Designing a nanobody against a DRBM domain-containing protein from Rhizoctonia solani

The chemical problem at this site is to cover exposed hydrophobic side chains while accommodating the lysines and glutamates beside them. The target, a DRBM domain-containing protein from Rhizoctonia solani, spreads this mixed surface over strands, loops and a helical stretch, and the binder is a 116-residue nanobody. All structures and binding effects here are computed, not measured.

Target sequence: MPSPYKFVDPRIKPYSAQLQECSERHKFELESKSTTKKENGYDVHEFYFIVNGIAYTQYMAISSTLKEAKNKAAGFIISSGVLEQFTG

Starting nanobody: EVQLVESGGGQVETGGSLRLSCQASGSPFSLYAFAWFRQRPGKEREFVATITAGGDLTTYGSSVKGRFTISRDNAKSTVYLQMNSLKPEDTAVYYCYAAWRGSSSWGQGTQVTVSS

This is the structural model for those sequences.
């Protein structure tokens, strides 16, 4: 069995990159859904992950850029404890 | 469609505090993720804070982290933004935003003015 992925401070490596590496180490499927809502000169990005086919809409993140929304949603998944069922 | 009404804006001196409220109606509150955005004079609307639908996980824009706190009260169908240590650069119209499965709504905004 591979050793559990060790998450680090996101200033060292973005949460989205860490989540991808975790999925590769522990062999779980990782997909995502993004929605962009356009408003008079600004965008709102909504992002959530789909982990082994389970859509985690309760951990949707909202932000001004797609990159921020993705990293925030990854941070929510990492902080939620959801990944313990796939890494333990 | 969820409808959102912000309140609690006003004028406050630098270093002061305000609490904004966003009352939601017309759809099940607990399904929605919420965010606060703001539009400073002459600037585009920018992200301030978000709170998850499924739990009390939150994240913040770098300029407000440590000073602002987003929270929600499902029994009152209300989202809050507690703003502490306010600065003149926090002067903006603050907007509540809700999203769930392709559905989204904005409030009409509430003005916050921070004077020196």
């Amino acid at each position: 069995m591979p050793s559990p992925y060790k998450f680090v401070d996101p200033r060292i490596k973005p949460y989205s990159a860490q989540l991808q590496e975790c999925s590769e180490r522990h062999k779980f499927e990782l997909e995502s859904k993004s929605t962009t809502k356009k408003e008079n000169g600004y965008d709102v990005h909504e992002f959530y992950f789909i982990v082994n086919g389970i859509a985690y809409t309760q951990y949707m993140a909202i932000s001004s850029t797609l990159k921020e929304a993705k990293n925030k949603a990854a941070g929510f998944i990492i902080s939620s404890g959801v990944l313990e069922q796939f890494t333990g | 469609e969820v409808q959102l009404v912000e309140s609690g804006g006003g004028q406050v001196e630098t270093g002061g505090s305000l609490r904004l409220s966003c009352q939601a109606s017309g759809s099940p509150f607990s399904l929605y993720a919420f965010a606060w955005f703001r539009q400073r004079p002459g600037k585009e609307r920018e992200f301030v804070a978000t709170i998850t639908a499924g739990g009390d996980l939150t994240t913040y824009g770098s300029s407000v982290k440590g000073r602002f706190t987003i929270s929600r009260d499902n029994a009152k169908s209300t989202v809050y933004l507690q703003m502490n240590s306010l600065k003149p650069e926090d002067t903006a119209v603050y907007y509540c935003y809700a999203a769930w499965r392709g559905s989204s709504s904005w409030g009409q905004g509430t003005q916050v003015t921070v004077s020196s």

Numbering runs sequentially along each chain, without an antibody scheme. The binder's framework residues Phe37, Arg45, Phe47 and Trp106 meet the target's strands around Tyr42, Val44 and Ile62. Among the binder's variable loops, CDR1 faces target Met60 and Ile62, CDR2 covers target Tyr59, Lys72 and Phe76, and CDR3 forms hydrogen bonds with target Lys37 and Glu46. Each step edits the best binder so far, called the reference.

Step 1. The edit p.Ala35Trp replaces a CDR1 methyl group that rests on target Ile62. In the prediction, it appears to impair binding severely. The variant cannot be placed reliably on the target, probably because an indole ring needs far more room than this position offers. The starting design remains the reference.

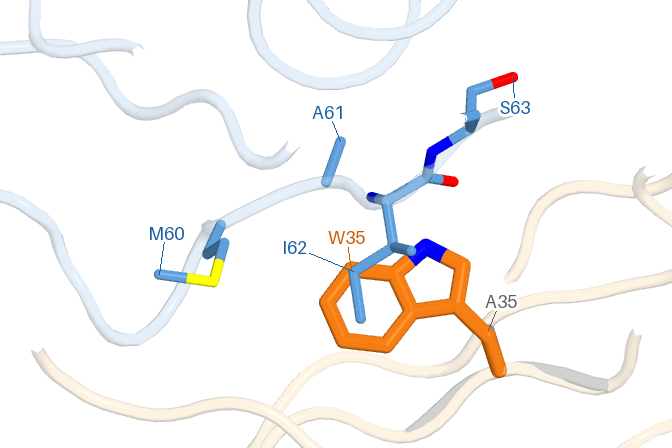
The p.Ala35Trp variant is laid onto the reference pose, with the old side chain gray, the new one orange, and target Met60, Ala61, Ile62 and Ser63 blue. The close-ups each come from a single predicted structure, whose polar contacts are dashed; the text goes by what most predictions agree on, which may be fewer bonds.

Step 2. In CDR2, p.Leu57Val shortens a side chain that touches target Tyr59, Phe76, Ser79 and Ser80. This variant is predicted to be a weaker binder than the reference. Valine reaches only target Phe76 and, although contacts form elsewhere, binder Phe47 loses its packing. Leucine's reach seems to matter, and it stays.

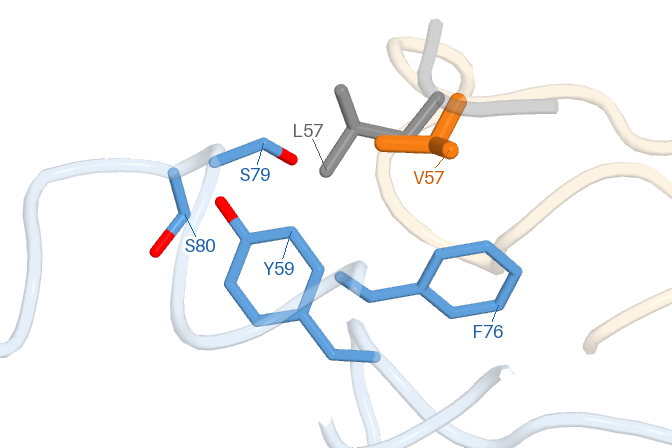
The p.Leu57Val edit is shown with target Tyr59, Phe76, Ser79 and Ser80.

Step 3. The pair p.Phe34His/p.Ser103Arg changes a CDR1 residue that grazes target Ile62 and a CDR3 residue that grazes target Lys37. Modelled in complex with the target, the variant is seemingly a stronger binder. Both new side chains remain peripheral, so the contacts do not explain the gain, and neither edit can be credited alone. Both enter the reference.

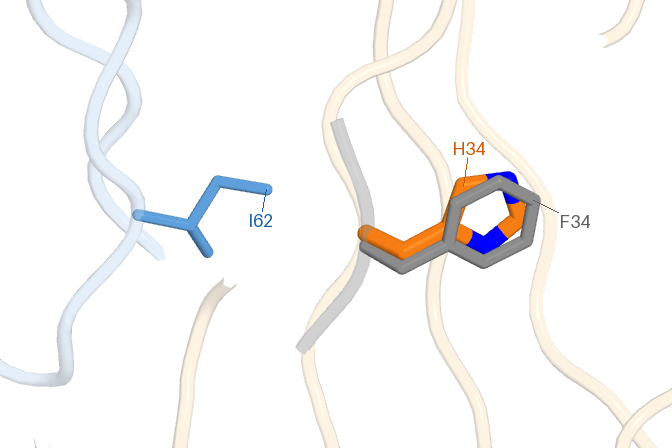
The p.Phe34His edit is shown near target Ile62.

Step 4. The p.Thr52Ser variant removes a methyl group from a CDR2 residue lying against target Tyr59 and Phe76. Set beside the reference, it is computed to be the weaker binder. Serine keeps target Phe76 but loses Tyr59, while binder Ala53 gains a backbone hydrogen bond to target Gln58. The methyl probably helps span the aromatic rings, and threonine is retained.

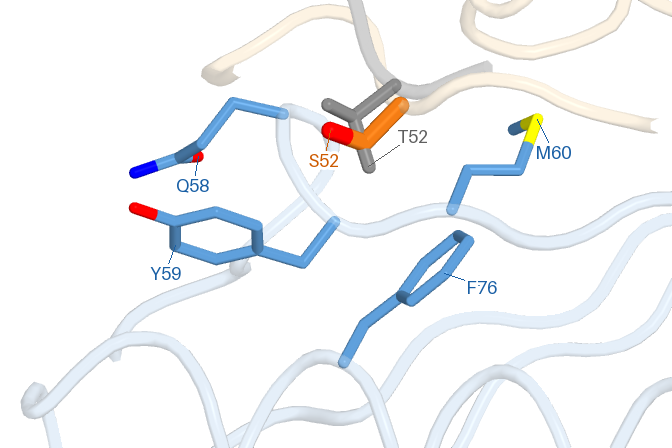
The p.Thr52Ser edit is shown with target Gln58, Tyr59, Met60 and Phe76.

Step 5. The edit p.Leu57Ile moves the branch point of the side chain touching target Tyr59, Phe76, Ser79 and Ser80. It appears to impair predicted binding greatly. Isoleucine holds the aromatic rings but loses the serines, and binder Thr59 loses its hydrogen bond to target Lys72, among other changes. Branching next to the backbone may shift how CDR2 sits, and the edit is dropped.

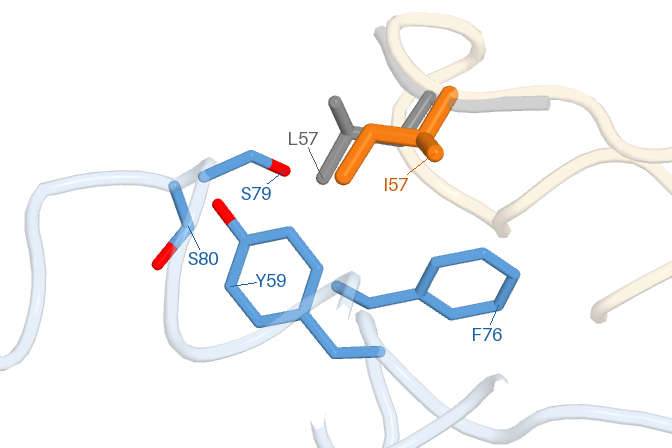
The p.Leu57Ile edit is drawn beside target Tyr59, Phe76, Ser79 and Ser80.

Step 6. The pair p.His34Leu/p.Ala53Gly alters CDR1 and CDR2 residues that only brush target Ile62 and Gln58, respectively. This variant is expected to bind more weakly than the reference. Binder Leu34 stays marginal, and Gly53 and Gly54 bond to the backbone of target Gln58. However, binder Leu57 leaves target Ser79, and binder Thr59 loses its bond to target Lys72. The losses may outweigh the gains, but the edits cannot be judged separately. Neither is kept.

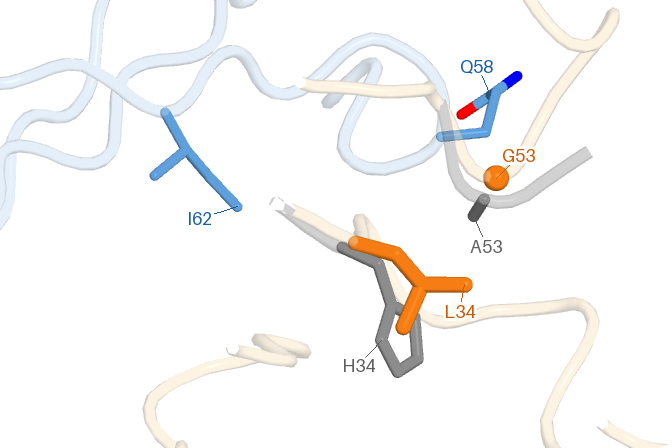
The p.His34Leu/p.Ala53Gly edits are shown with target Gln58 and Ile62.

Step 7. In p.Leu57Val/p.Arg103Tyr, the outgoing leucine touches target Tyr59, Phe76, Ser79 and Ser80, while the arginine hardly reaches target Lys37. Modelled with the target, the variant is seemingly a far weaker binder. No dependable arrangement emerges, so contacts cannot be read. Valine plausibly contributes, given step 2, while tyrosine's share is unknown. The reference stands.

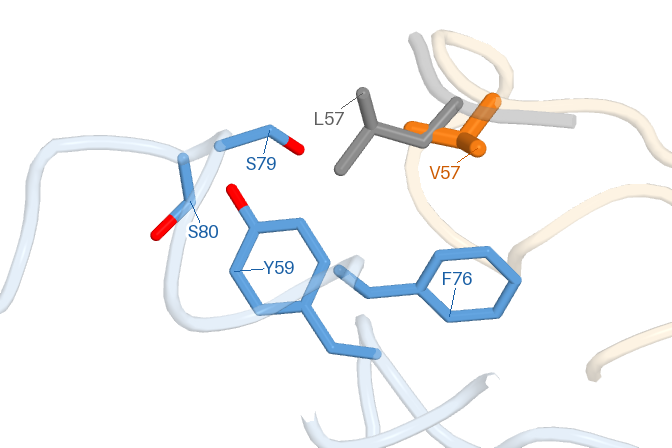
The p.Leu57Val edit of this pair is shown with target Tyr59, Phe76, Ser79 and Ser80.

Step 8. The p.Thr59Glu variant replaces a CDR2 threonine that hydrogen-bonds to target Lys72 and lies against both it and target Phe76. Compared with the reference, it is predicted to be the stronger binder. Glutamate keeps the packing without the hydrogen bond, and binder Thr50 loses touch with target Phe76. Attraction between the carboxylate and the lysine is a reasonable explanation, although no salt bridge is seen. The edit is carried forward.

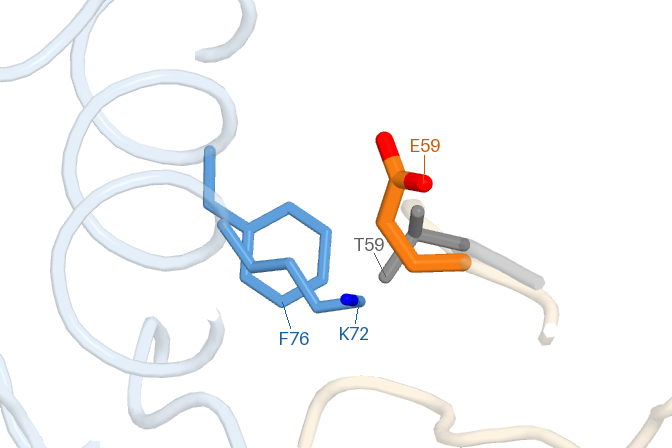
The p.Thr59Glu edit is shown with target Lys72 and Phe76.

Step 9. The edit p.Asp56Gly removes a CDR2 side chain that skims target Tyr59. It appears to improve computed binding. Glycine makes no lasting contact, but binder Thr50 regains target Phe76, and binder Ala53 settles against target Gln58 with a backbone hydrogen bond. Binder Leu57 loses target Ser79. Glycine's flexibility, or removal of the charge, may let the loop sit better, although the same backbone bond does not rescue steps 4 and 5. This variant becomes the reference.

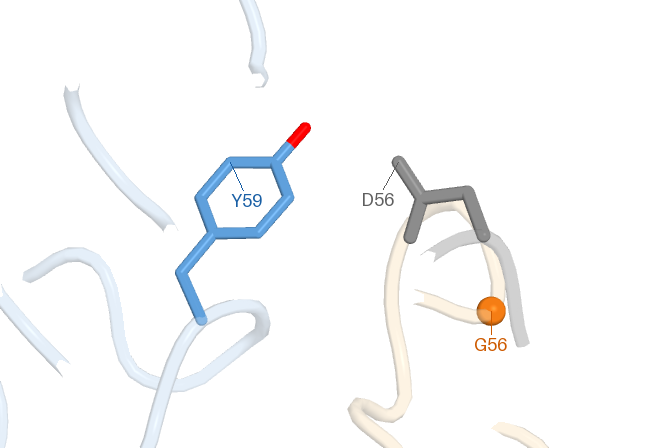
The p.Asp56Gly edit is shown near target Tyr59.

Step 10. In CDR3, p.Ala99Trp enlarges a residue that sits against target Glu46. This variant is predicted to be a much weaker binder than the reference. Tryptophan hydrogen-bonds to target Glu46 and reaches target Tyr48, Thr57 and Met60, yet binder Ala33 loses target Met60 and Ile62. The ring probably wins its own contacts by propping CDR1 off the hydrophobic surface. Alanine stays.

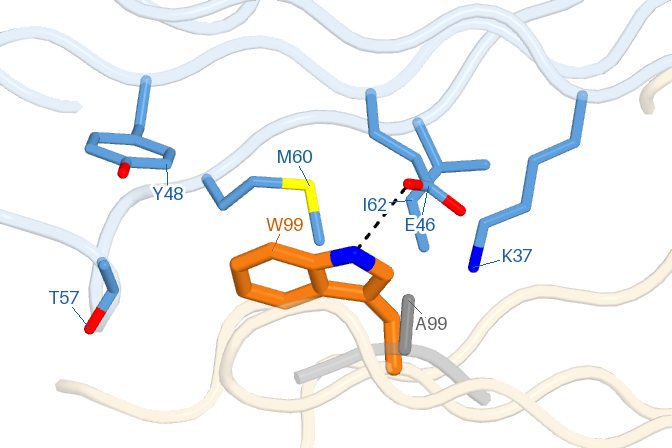
The p.Ala99Trp edit is drawn among target Lys37, Glu46, Tyr48, Thr57, Met60 and Ile62.

Step 11. The edit p.Leu57Ile is now made in a reference whose leucine touches target Tyr59 and Phe76. In the modelled complex, the variant is seemingly a weaker binder. Isoleucine keeps those partners and adds target Ser80, so the contacts do not explain the result. Like valine, it branches at the beta carbon, which may suit this loop poorly. Leucine is retained.

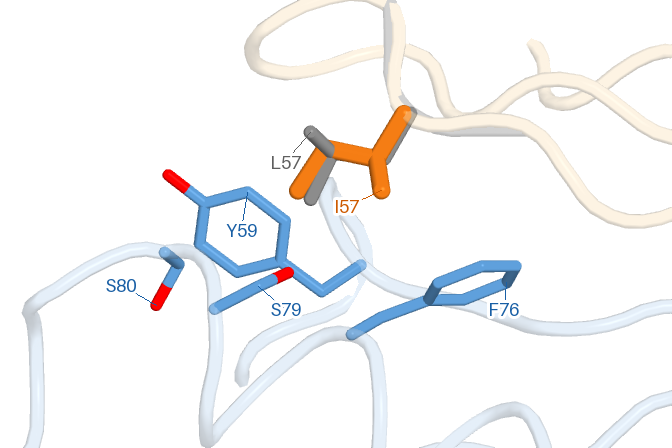
The p.Leu57Ile edit is shown with target Tyr59, Phe76, Ser79 and Ser80.

Step 12. The p.Ala33Leu variant extends a CDR1 side chain nestled against target Met60 and Ile62. Relative to the reference, it is computed to be the weaker binder by far. Leucine adds target Ala61, but binder Phe47 loses target Ser63 and binder Ala99 loses target Glu46. Extra bulk likely wedges the surfaces apart despite its matching hydrophobic character, and the edit is discarded.

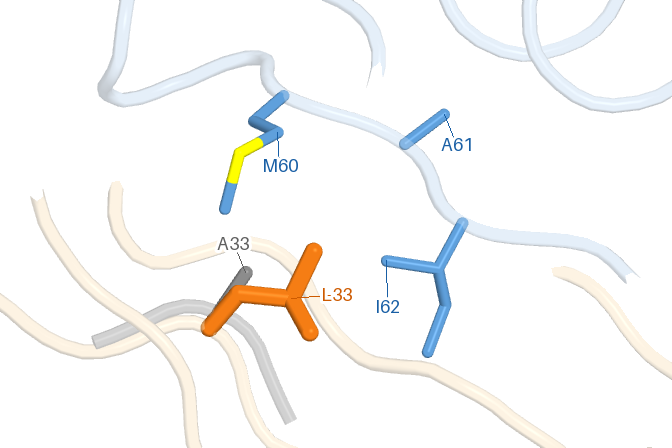
The p.Ala33Leu edit is shown with target Met60, Ala61 and Ile62.

Step 13. The edit p.Gly54Ala adds a methyl group to a CDR2 residue whose backbone bonds to that of target Gln58. It appears to have essentially no effect on predicted binding. The bond persists, and alanine gains contact with target Gln58 and Tyr59. There seems to be room for a methyl but little reward for it, so the reference keeps glycine.

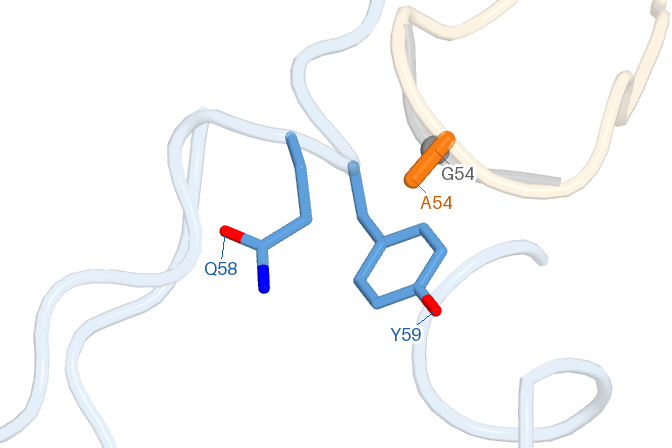
The p.Gly54Ala edit is drawn beside target Gln58 and Tyr59.

Step 14. With p.Ala35Leu, a branched chain replaces the CDR1 methyl resting on target Ile62. This variant is expected to bind much more weakly than the reference. Leucine still meets that isoleucine, but binder Ala33 loses target Met60 and Ile62, and binder Phe37 loses target Val44. Together with step 1, this suggests a tight limit on size. Alanine remains.

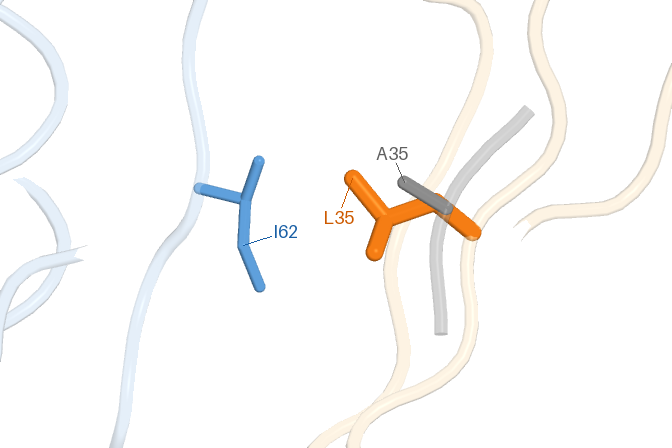
The p.Ala35Leu edit is shown with target Ile62.

Step 15. The edit p.Ala53His changes a CDR2 residue that leans on target Gln58 and hydrogen-bonds to its backbone. Modelled with the target, the variant is seemingly a weaker binder. Histidine keeps the packing but loses the bond, perhaps because its ring pushes the backbones out of alignment. The edit is not kept.

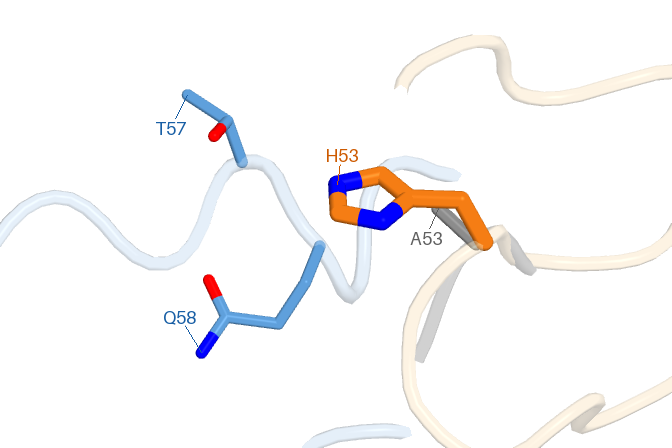
The p.Ala53His edit is shown with target Thr57 and Gln58.

Step 16. The p.Ala33Asp variant puts a carboxylate where the binder's alanine meets target Met60 and Ile62. Against the reference, it is predicted to be much the weaker binder. No trustworthy placement is found. Burying a charge against nonpolar side chains is probably costly, and the added size may also hurt, as in step 12. The reference is unchanged.

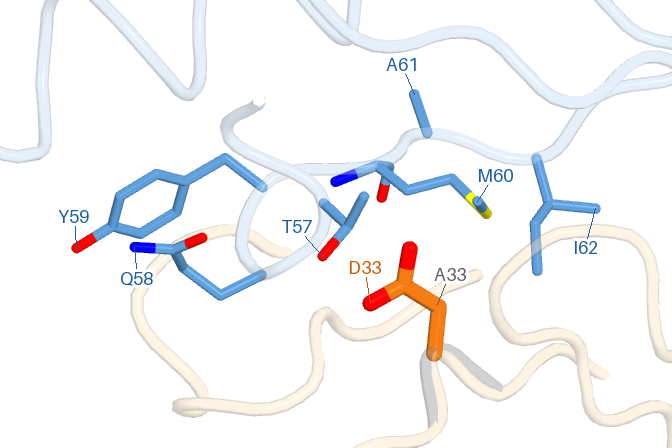
The p.Ala33Asp variant is laid onto the reference pose beside target residues Thr57 through Ile62.

Step 17. The edit p.Glu59Thr restores the starting residue where the binder's glutamate lies against target Lys72 and Phe76. It appears to impair computed binding sharply. Threonine touches the same partners, while binder Ala53 loses its packing against target Gln58. So small a change in contacts fits the idea from step 8 that charge matters here. Glutamate stays.

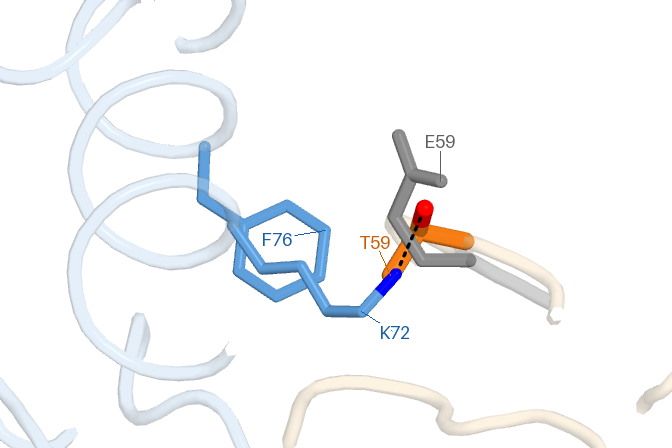
The p.Glu59Thr edit is drawn beside target Lys72 and Phe76.

Step 18. In CDR3, p.Ala99Asp replaces the alanine adjoining target Glu46. This variant is predicted to be a far weaker binder than the reference. Its position on the target is uncertain, but repulsion between neighbouring carboxylates is a likely cause, perhaps with the crowding suggested by step 10. The edit is dropped.

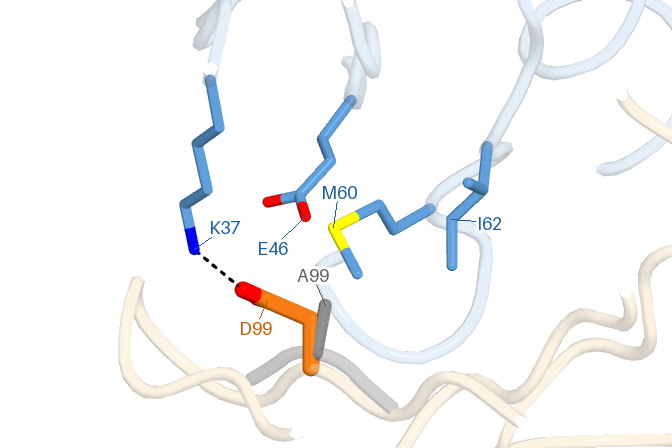
The p.Ala99Asp edit is shown with target Lys37, Glu46, Met60 and Ile62.

The best design overall is the reference from step 9, carrying p.Phe34His/p.Asp56Gly/p.Thr59Glu/p.Ser103Arg. It is predicted to bind far better than the start, and its interface is modelled with confidence.

Final nanobody: EVQLVESGGGQVETGGSLRLSCQASGSPFSLYAHAWFRQRPGKEREFVATITAGGGLTEYGSSVKGRFTISRDNAKSTVYLQMNSLKPEDTAVYYCYAAWRGRSSWGQGTQVTVSS

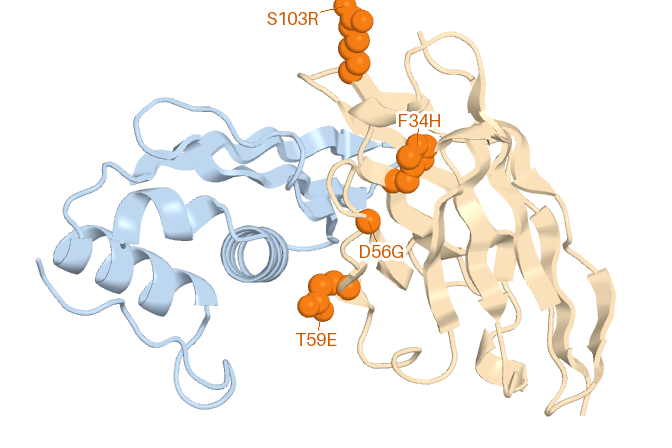
The whole final complex shows the target in pale blue and the binder in pale orange, with side chains that differ from the start as orange spheres.

Against this target, the predictions favor a close fit over its hydrophobic centre. Binder Phe37, Phe47, Tyr97 and Trp106 cover target Tyr42, Val44 and Ile62. Around them, hydrogen bonds join binder Arg45 to target Tyr42, binder Tyr97 to target Glu46, and binder Gly102 and Ser104 to target Lys37, although no step tests these positions. Alanine is favored at binder positions 33, 35 and 99, facing target Met60, Ile62 and Glu46. The predictions argue strongly against bulk at any of these, even when it adds contacts, and against aspartate at 33 or 99.

In the binder's CDR2, the predictions favor Thr52 and Leu57 across target Tyr59 and Phe76, and disfavor serine at 52 and beta-branched valine or isoleucine at 57. They prefer negatively charged glutamate at binder position 59, beside target Lys72, and glycine over aspartate at binder position 56. Small residues suit binder positions 53 and 54, where the backbone bonds to target Gln58. Binder His34 and Arg103 are supported as a pair, for reasons the contacts leave open.